# Ranked variants of a minibinder against Vibrio mimicus arylesterase

The target was arylesterase from Vibrio mimicus.

Target sequence: SEKLLVLGDSLSAGYQMPIEKSWPSLLPDALLEHGQDVTVINGSISGDTTGNGLARLPQLLDQHTPDLVLIELGANDGLRGFPPKVITSNLSKMISLIKDSGANVVMMQIRVPPNYGKRYSDMFYDIYPKLAEHQQVQLMPFFLEHVITKPEWMMDDGLHPKPEAQPWIAEFVAQELVKHL

Starting binder sequence: EAYFESLEAKVNAFLNVVKQLSAALSSSEESRERKKGAGQEFADNLALYEGLSREEANAVVREVMERVRPRVADNPQLKEAFEAEVAAYRASQ

The predicted pose of the binder on its target:
Amino acid sequence: SEKLLVLGDSLSAGYQMPIEKSWPSLLPDALLEHGQDVTVINGSISGDTTGNGLARLPQLLDQHTPDLVLIELGANDGLRGFPPKVITSNLSKMISLIKDSGANVVMMQIRVPPNYGKRYSDMFYDIYPKLAEHQQVQLMPFFLEHVITKPEWMMDDGLHPKPEAQPWIAEFVAQELVKHL
Amino acid sequence: EAYFESLEAKVNAFLNVVKQLSAALSSSEESRERKKGAGQEFADNLALYEGLSREEANAVVREVMERVRPRVADNPQLKEAFEAEVAAYRASQ
């Protein structure tokens, strides 16, 4: 079967829930329902930035030899107000490392909360399509934009989806991945 | 233009940083040494993006911290993360 490495942050790490309820844990069954036999390795860590992910990536690639990597990082960078140039550099290096390992890469677009002002938010959001075009990698929409419209699916912090949202997220990600498999 | 649109935006941004740090503290895998505390990082961003002097940025950080304090008071995990960052900031001054 194909091996998918999910490299993400708290949005992918099963934050405040049993890991078996997290969307990456649910993803194999969702992909199988779409005819794809995929093993999912969840390499996500709550709180990780793009810099944290970049630092861990070489060992994850060596250890797991995945066929595909899904990057779900940048939200914590944006929450901390990191310069878009730094975020772009980290993501670009991750893409290059993944491609050099022989794996394909899909990048999930990330959006920061609107309380940072339009200028920074737009610069941040634009990182992802510009980088995807430049390095010719696939771009997946940010699932949280669909989840935040359902308050019963969000934790009280306003940042993290509840366990109840995870099956929908798994199906969303599965549908997006099969478009590119 | 402005990095943050208002004082309330700054308060919400710092509260989000505290939430992020609280999530990292609850992970047994998070032990990374941080080079700069969240308060100093916030002050640096204000100086860089809003053109504040160091003294002006520090004054804003202190005001923001006092406005965040009541928002975390009833959540022990958030309160712990917040107070650790306040202590680190005071030590850096």

Every structure and every shift in binding below was computed, and none was measured.

## Trial 1: N12D/A13V/S26D

Variant N12D/A13V/S26D was predicted to be probably affinity-lowering. All three changes lay in the binder's first helix. Neither the start nor the variant could be placed reliably on the target, so contacts offered no explanation. The start remained the parent sequence, the best design so far and the basis of the next trial.

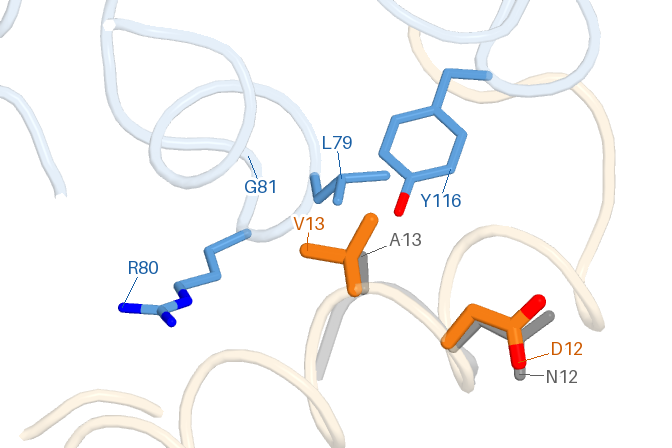
A13V and N12D near target L79, R80, G81 and Y116, with the old binder overlaid on the new pose (old side chains gray, new orange, target residues blue). The close-ups each come from a single predicted structure, whose polar contacts are dashed; a bond that most other predictions lack is treated as absent in the text.

## Trial 2: R32Y/N45D

The R32Y/N45D change seemed to hurt predicted binding and was dropped. With these substitutions in helices 2 and 3, the binder's placement stayed uncertain, and neither could be blamed individually.

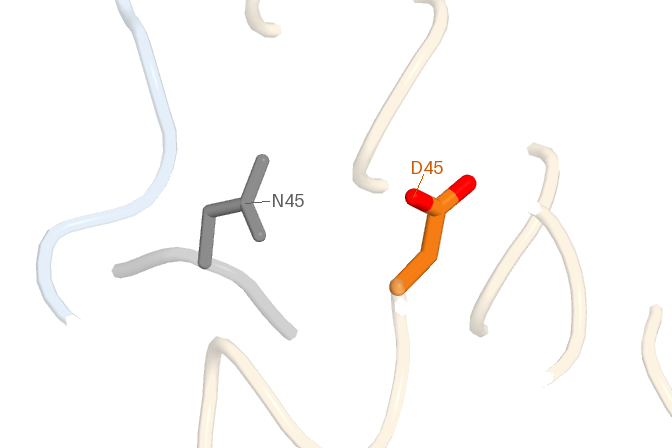
N45D, with the old binder overlaid and no target residue close enough to draw.

## Trial 3: E5D/N12D

Introducing E5D/N12D into the binder left its predicted affinity about the same. Aspartates in the N-terminal loop and helix 1 produced no dependable binding mode, and the parent sequence stood.

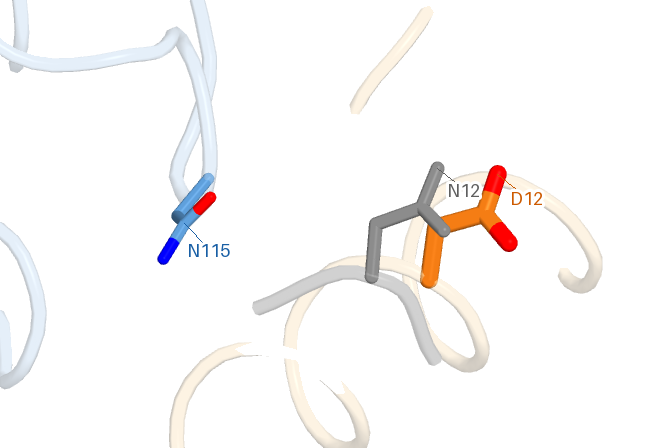
N12D beside target N115.

## Trial 4: E41Y/Y49H

In the model, E41Y/Y49H rendered the binder less sticky toward the target. This helix 3 pair gave no trustworthy contacts to interpret and was set aside.

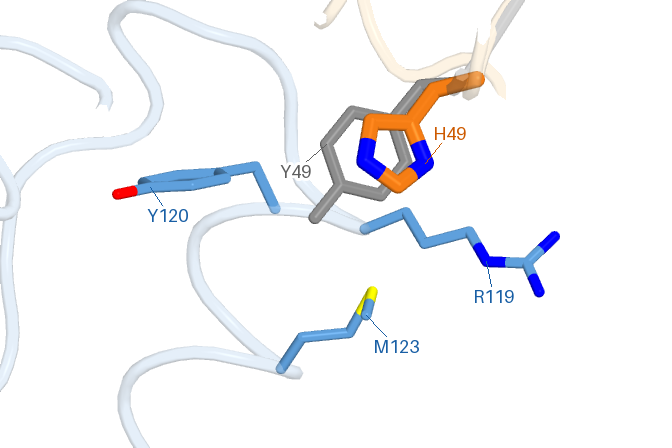
Y49H near target R119, Y120 and M123, with the old binder overlaid.

## Trial 5: Y3L/Q20L/K35M

The binder was altered by Y3L/Q20L/K35M, and its predicted grip tightened. A well-defined complex appeared. Binder L3, in the N-terminal loop, lay against target P83 and Y120. Binder L20 in helix 1 met target L79 and R80, and binder M35 in helix 2 rested on the same arginine.

Nonpolar side chains plausibly suited these surfaces, and removing the lysine may have relieved repulsion from target R80, though no change was tested alone. This variant became the parent sequence.

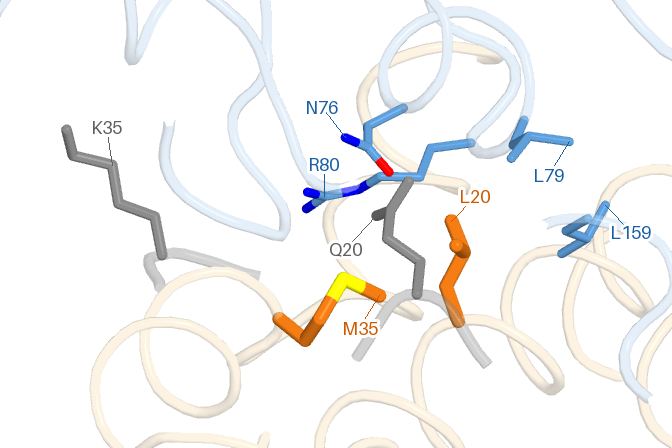
Q20L and K35M with target N76, L79, R80 and L159.

## Trial 6: V17Q

Variant V17Q was computed to be affinity-lowering and was dropped. In helix 1, glutamine kept valine's contact with target R80 and added a hydrogen bond to its backbone. However, binder L20 lost target R80, and binder N16 lost target L79. The longer polar side chain may have cost more in neighbouring packing than its bond returned.

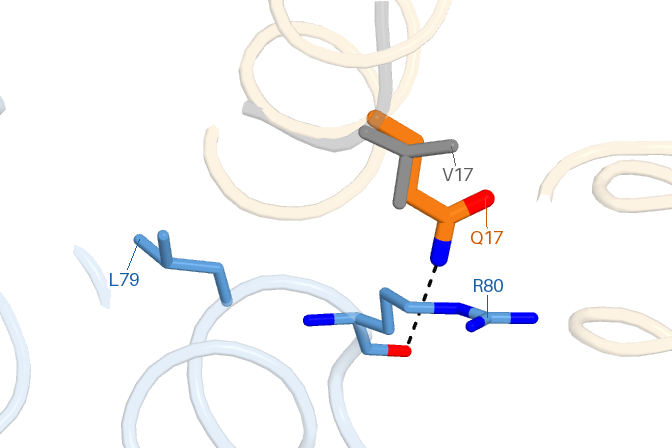
V17Q beside target L79 and R80.

## Trial 7: F4E

The F4E change appeared to hurt modelled binding and was not kept. The binder's loop phenylalanine had nestled against target G81, Y116 and Y120, whereas glutamate found no lasting partner. The binder shifted, losing loop contacts while helix 1 gained others at target N115 and D157. A charge probably suited this aromatic patch poorly.

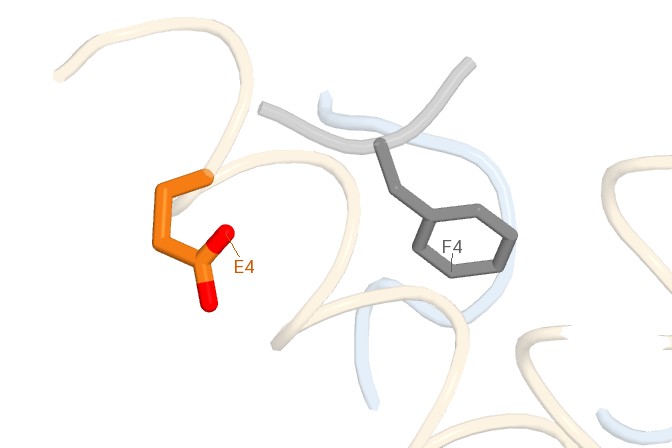
F4E, with the old binder overlaid and no target residue within drawing range.

## Trial 8: F4V/R34S

Introducing F4V/R34S roughly preserved predicted affinity. Valine lost the phenylalanine's contacts. In helix 2, binder R34 had touched target G47 and formed a salt bridge with target D48, but sat near the like-charged target R56. Serine instead made a backbone hydrogen bond to target R80.

The binder shifted, and new contacts with target N115 may have offset the losses. The parent sequence was retained.

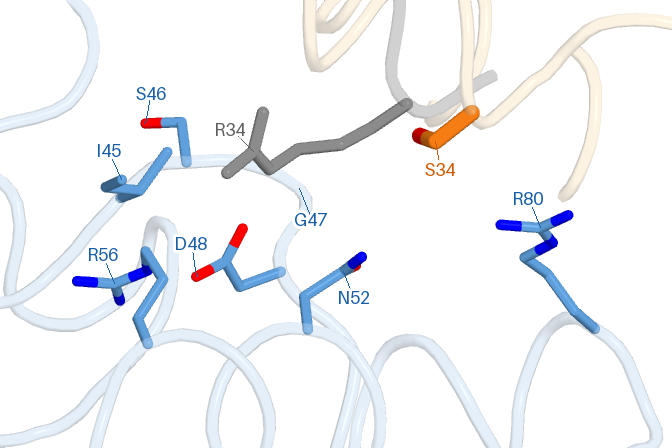
R34S with target G47, D48, N52, R56 and R80.

## Trial 9: S27F

S27F left the modelled binder about as sticky as before. The loop serine had only grazed target Y15, while phenylalanine lay across target Y15, Q16 and S46. The extra contact brought no evident benefit, and the change was not carried forward.

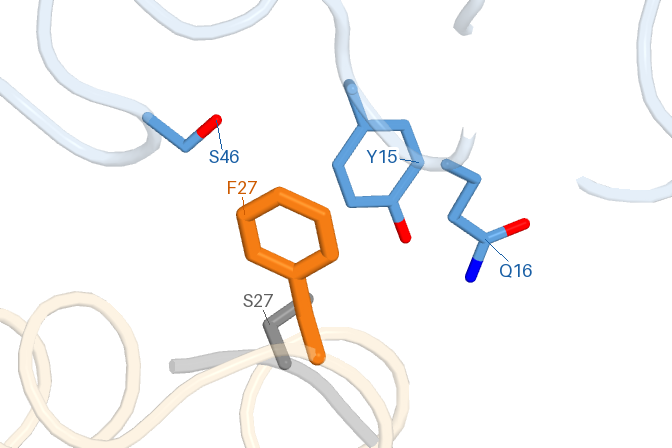
S27F against target Y15, Q16 and S46.

## Trial 10: F4M/E5D

The binder was altered by F4M/E5D, and its predicted grip stayed much as it was. Neither new loop residue held on to the target, so the aromatic packing disappeared, as did hydrogen bonds from binder E5 to the backbone of target K118 and R119. The binder again shifted to engage target N115 and D157, perhaps compensating. The parent sequence stood.

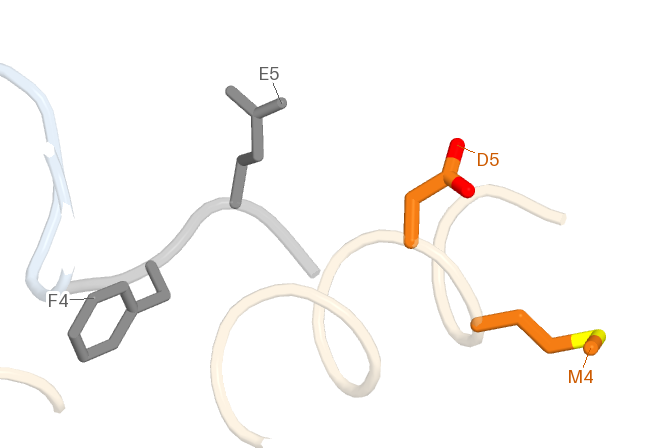
F4M and E5D, with the old binder overlaid and no target residue near enough to show.

## Trial 11: N12Y/K19F/R34V

Variant N12Y/K19F/R34V was predicted to be strongly affinity-lowering and was discarded. Binder N12 had hydrogen-bonded to the backbone of target N115, binder K19 had brushed target D157 and L159, and binder R34 had paired with target D48. The variant had no reliable placement. Crowding at position 12 was one possible cause, but the changes were not separated.

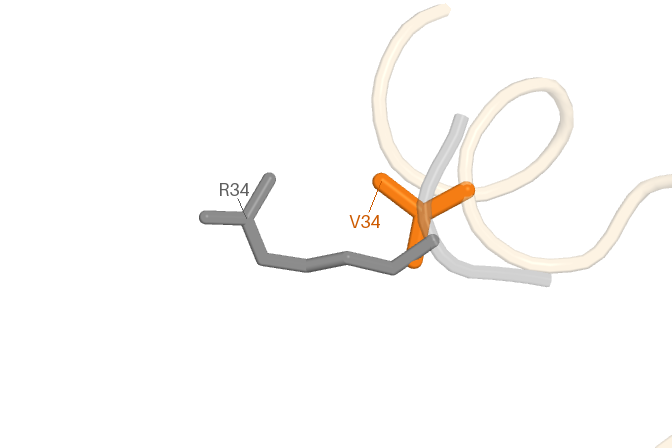
R34V, with the old binder overlaid and no target residue close enough to draw.

## Trial 12: N12D/R34L

The N12D/R34L change seemed to hurt computed binding and was dropped. Binder D12 still hydrogen-bonded to target N115 but lost the asparagine's packing and its bond to the backbone. Binder L34 traded the salt bridge for contact with target N52 and a backbone bond to target R80. Binder N16 also let go of target Y116. Any of these losses could have contributed.

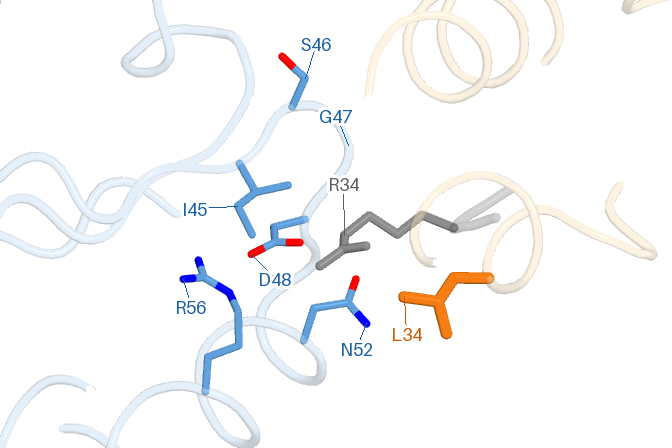
R34L near target G47, D48, N52 and R56.

## Trial 13: A9Y

Introducing A9Y into helix 1 lowered predicted affinity. Alanine had sat against target Y116, whereas tyrosine met target G117. Despite gains elsewhere, binder A2 and E5 lost hydrogen bonds to target R119 and K118, respectively, suggesting that the ring displaced the binder's loop. Alanine was retained.

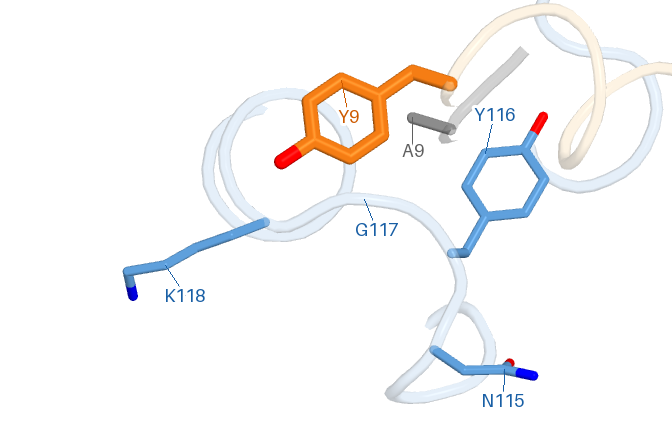
A9Y with target N115, Y116, G117 and K118.

## Trial 14: A13V

In the prediction, A13V rendered the binder far stickier toward the target. The helix 1 alanine had touched only target Y116, while valine spanned target R80 and Y116, probably filling a small gap between them. Binder N12 also gained contact with target Y116, and binder E1 formed a salt bridge with target R119.

The same change had shown no benefit in trial 1, where it came with two aspartates on a different parent sequence. This time it was carried forward.

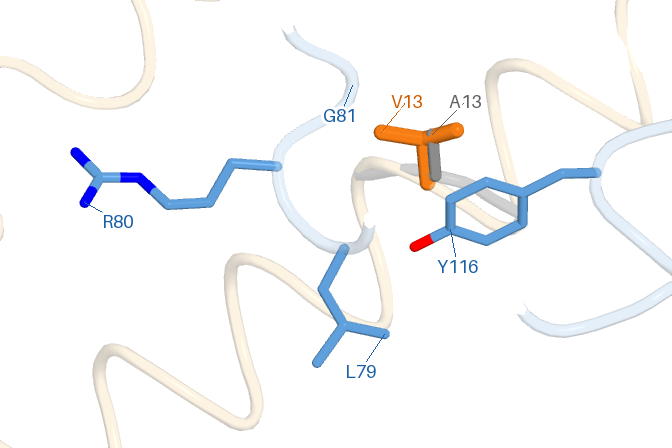
A13V among target L79, R80, G81 and Y116.

## Trial 15: L3Y/A9E

The binder was altered by L3Y/A9E, leaving its computed grip about the same. Tyrosine kept leucine's contacts with target P84, Y120 and M123, adding target P83 and a backbone bond with target Y120. Glutamate reached target G117 but, unlike the earlier tyrosine at position 9, stayed on target Y116, which may explain why it was tolerated. Neither change was kept.

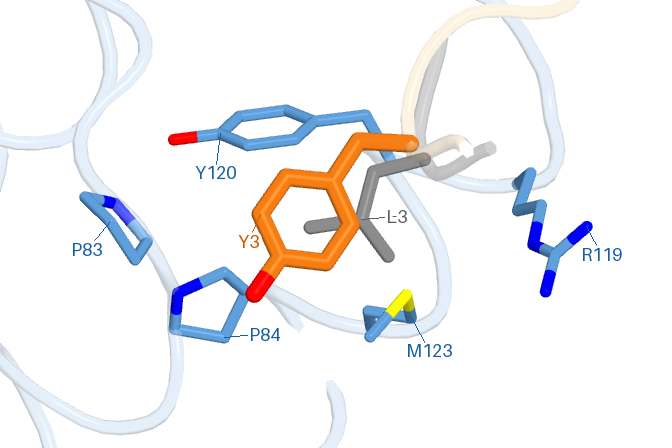
L3Y with target P83, P84, R119, Y120 and M123.

## Trial 16: L48E/Y49G

Variant L48E/Y49G was predicted to be slightly affinity-enhancing. Within helix 3, contact with target P83 passed largely from position 49 to the new E48, where leucine had made no stable contact. Binder N45 also gained target F82. Removing the tyrosine may have let the helix settle, though neither change was isolated. The variant became the parent sequence.

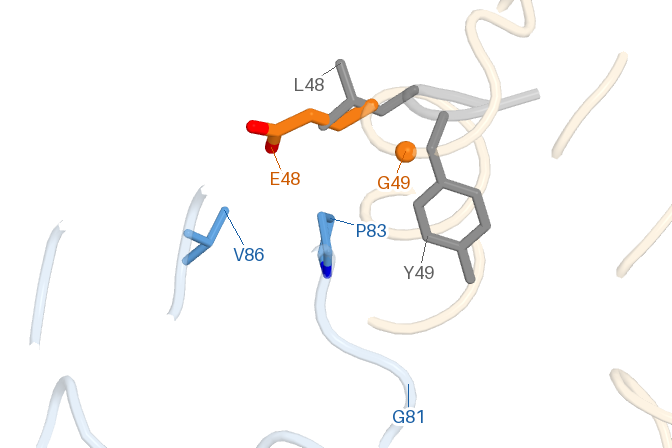
L48E and Y49G near target G81, P83 and V86.

## Trial 17: N12H/V13Y

The N12H/V13Y change seemed to hurt predicted binding severely and was discarded. Binder N12 and V13 had together engaged target R80, N115 and Y116, and with rings at both positions the binder could no longer be placed with confidence. Overfilling this snug region was a plausible cause.

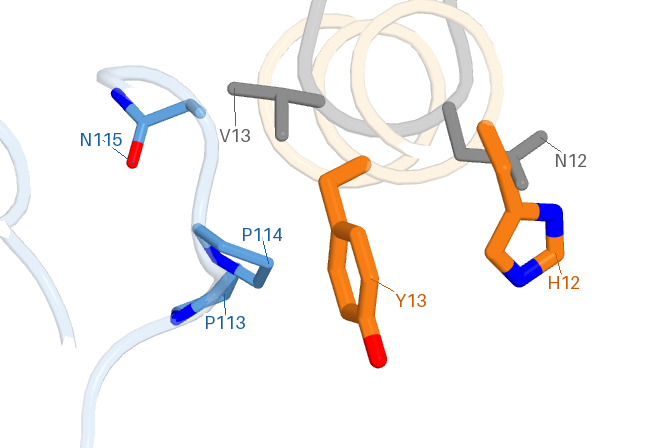
N12H and V13Y near target P113, P114 and N115, with the old binder overlaid.

## Trial 18: L3Y

Introducing L3Y alone kept predicted affinity about level. Both residues lay against target P83, P84, Y120 and M123 and made the same backbone bond with target Y120, so this surface apparently accepted either. That hinted that Q20L or K35M had mattered more in trial 5, although the background differed. Leucine stayed.

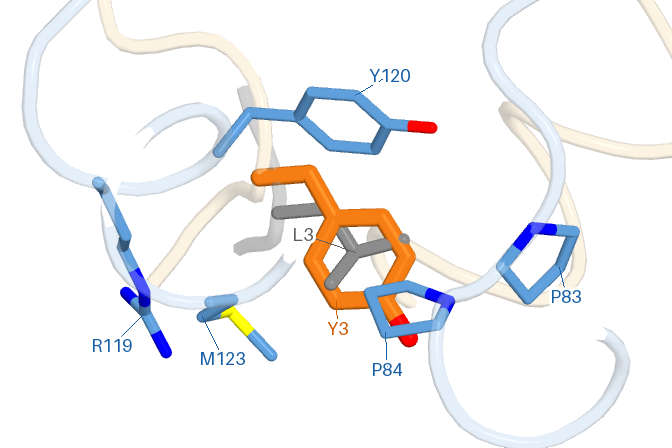
L3Y beside target P83, P84, R119, Y120 and M123.

## Trial 19: N45L

N45L rendered the modelled binder far less sticky and was rejected. In helix 3, leucine kept asparagine's contacts with target F82 and P83 and added target G81. Despite other gains, binder V13 and V17 both lost target R80, and binder L3 lost target M123. Leucine may have disturbed the seating of helix 1, though the contacts did not fully explain so large a drop.

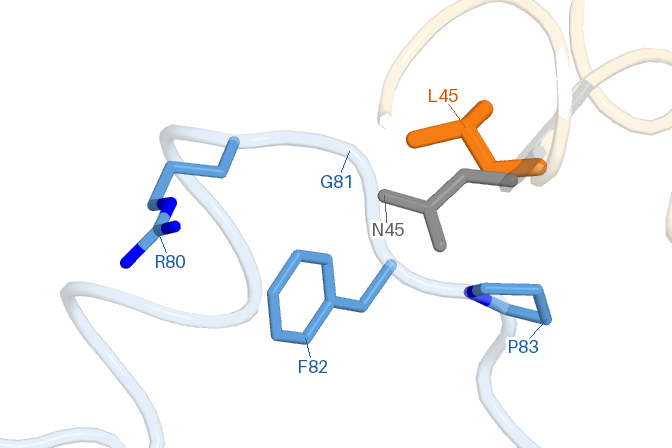
N45L with target R80, G81, F82 and P83.

## The final design

The best design came from trial 16. It carried Y3L/A13V/Q20L/K35M/L48E/Y49G, had a confidently modelled interface, and was predicted to bind far better than the start.

Final binder sequence: EALFESLEAKVNVFLNVVKLLSAALSSSEESRERMKGAGQEFADNLAEGEGLSREEANAVVREVMERVRPRVADNPQLKEAFEAEVAAYRASQ

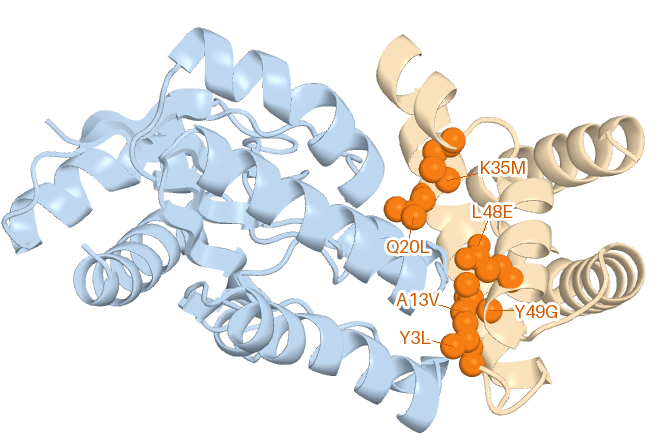
The final complex, with the target pale blue, the binder pale orange and side chains that differ from the start as orange spheres.

## What this target wants from a binder

The predictions favored nonpolar side chains around target L79, R80 and Y116: valine at binder positions 13 and 17, leucine at 20 and methionine at 35. Of these, V13 had the clearest individual support. Polar contacts surrounded this core, with binder N12 and N16 hydrogen-bonding to target N115 and Y116, and binder R34 and E41 forming salt bridges with target D48 and R80.

Near target F82, P83 and Y120, the models favored leucine or tyrosine at binder position 3, an uncharged residue at 4, asparagine at 45 and, slightly, E48 together with G49.

They disfavored glutamate at binder position 4, tyrosine at 9, glutamine at 17 and leucine at 45, as well as N12D/R34L and the combinations that placed rings at 12 or 13. Added contacts did not by themselves improve predicted binding, particularly when packing around target R80 was given up in exchange.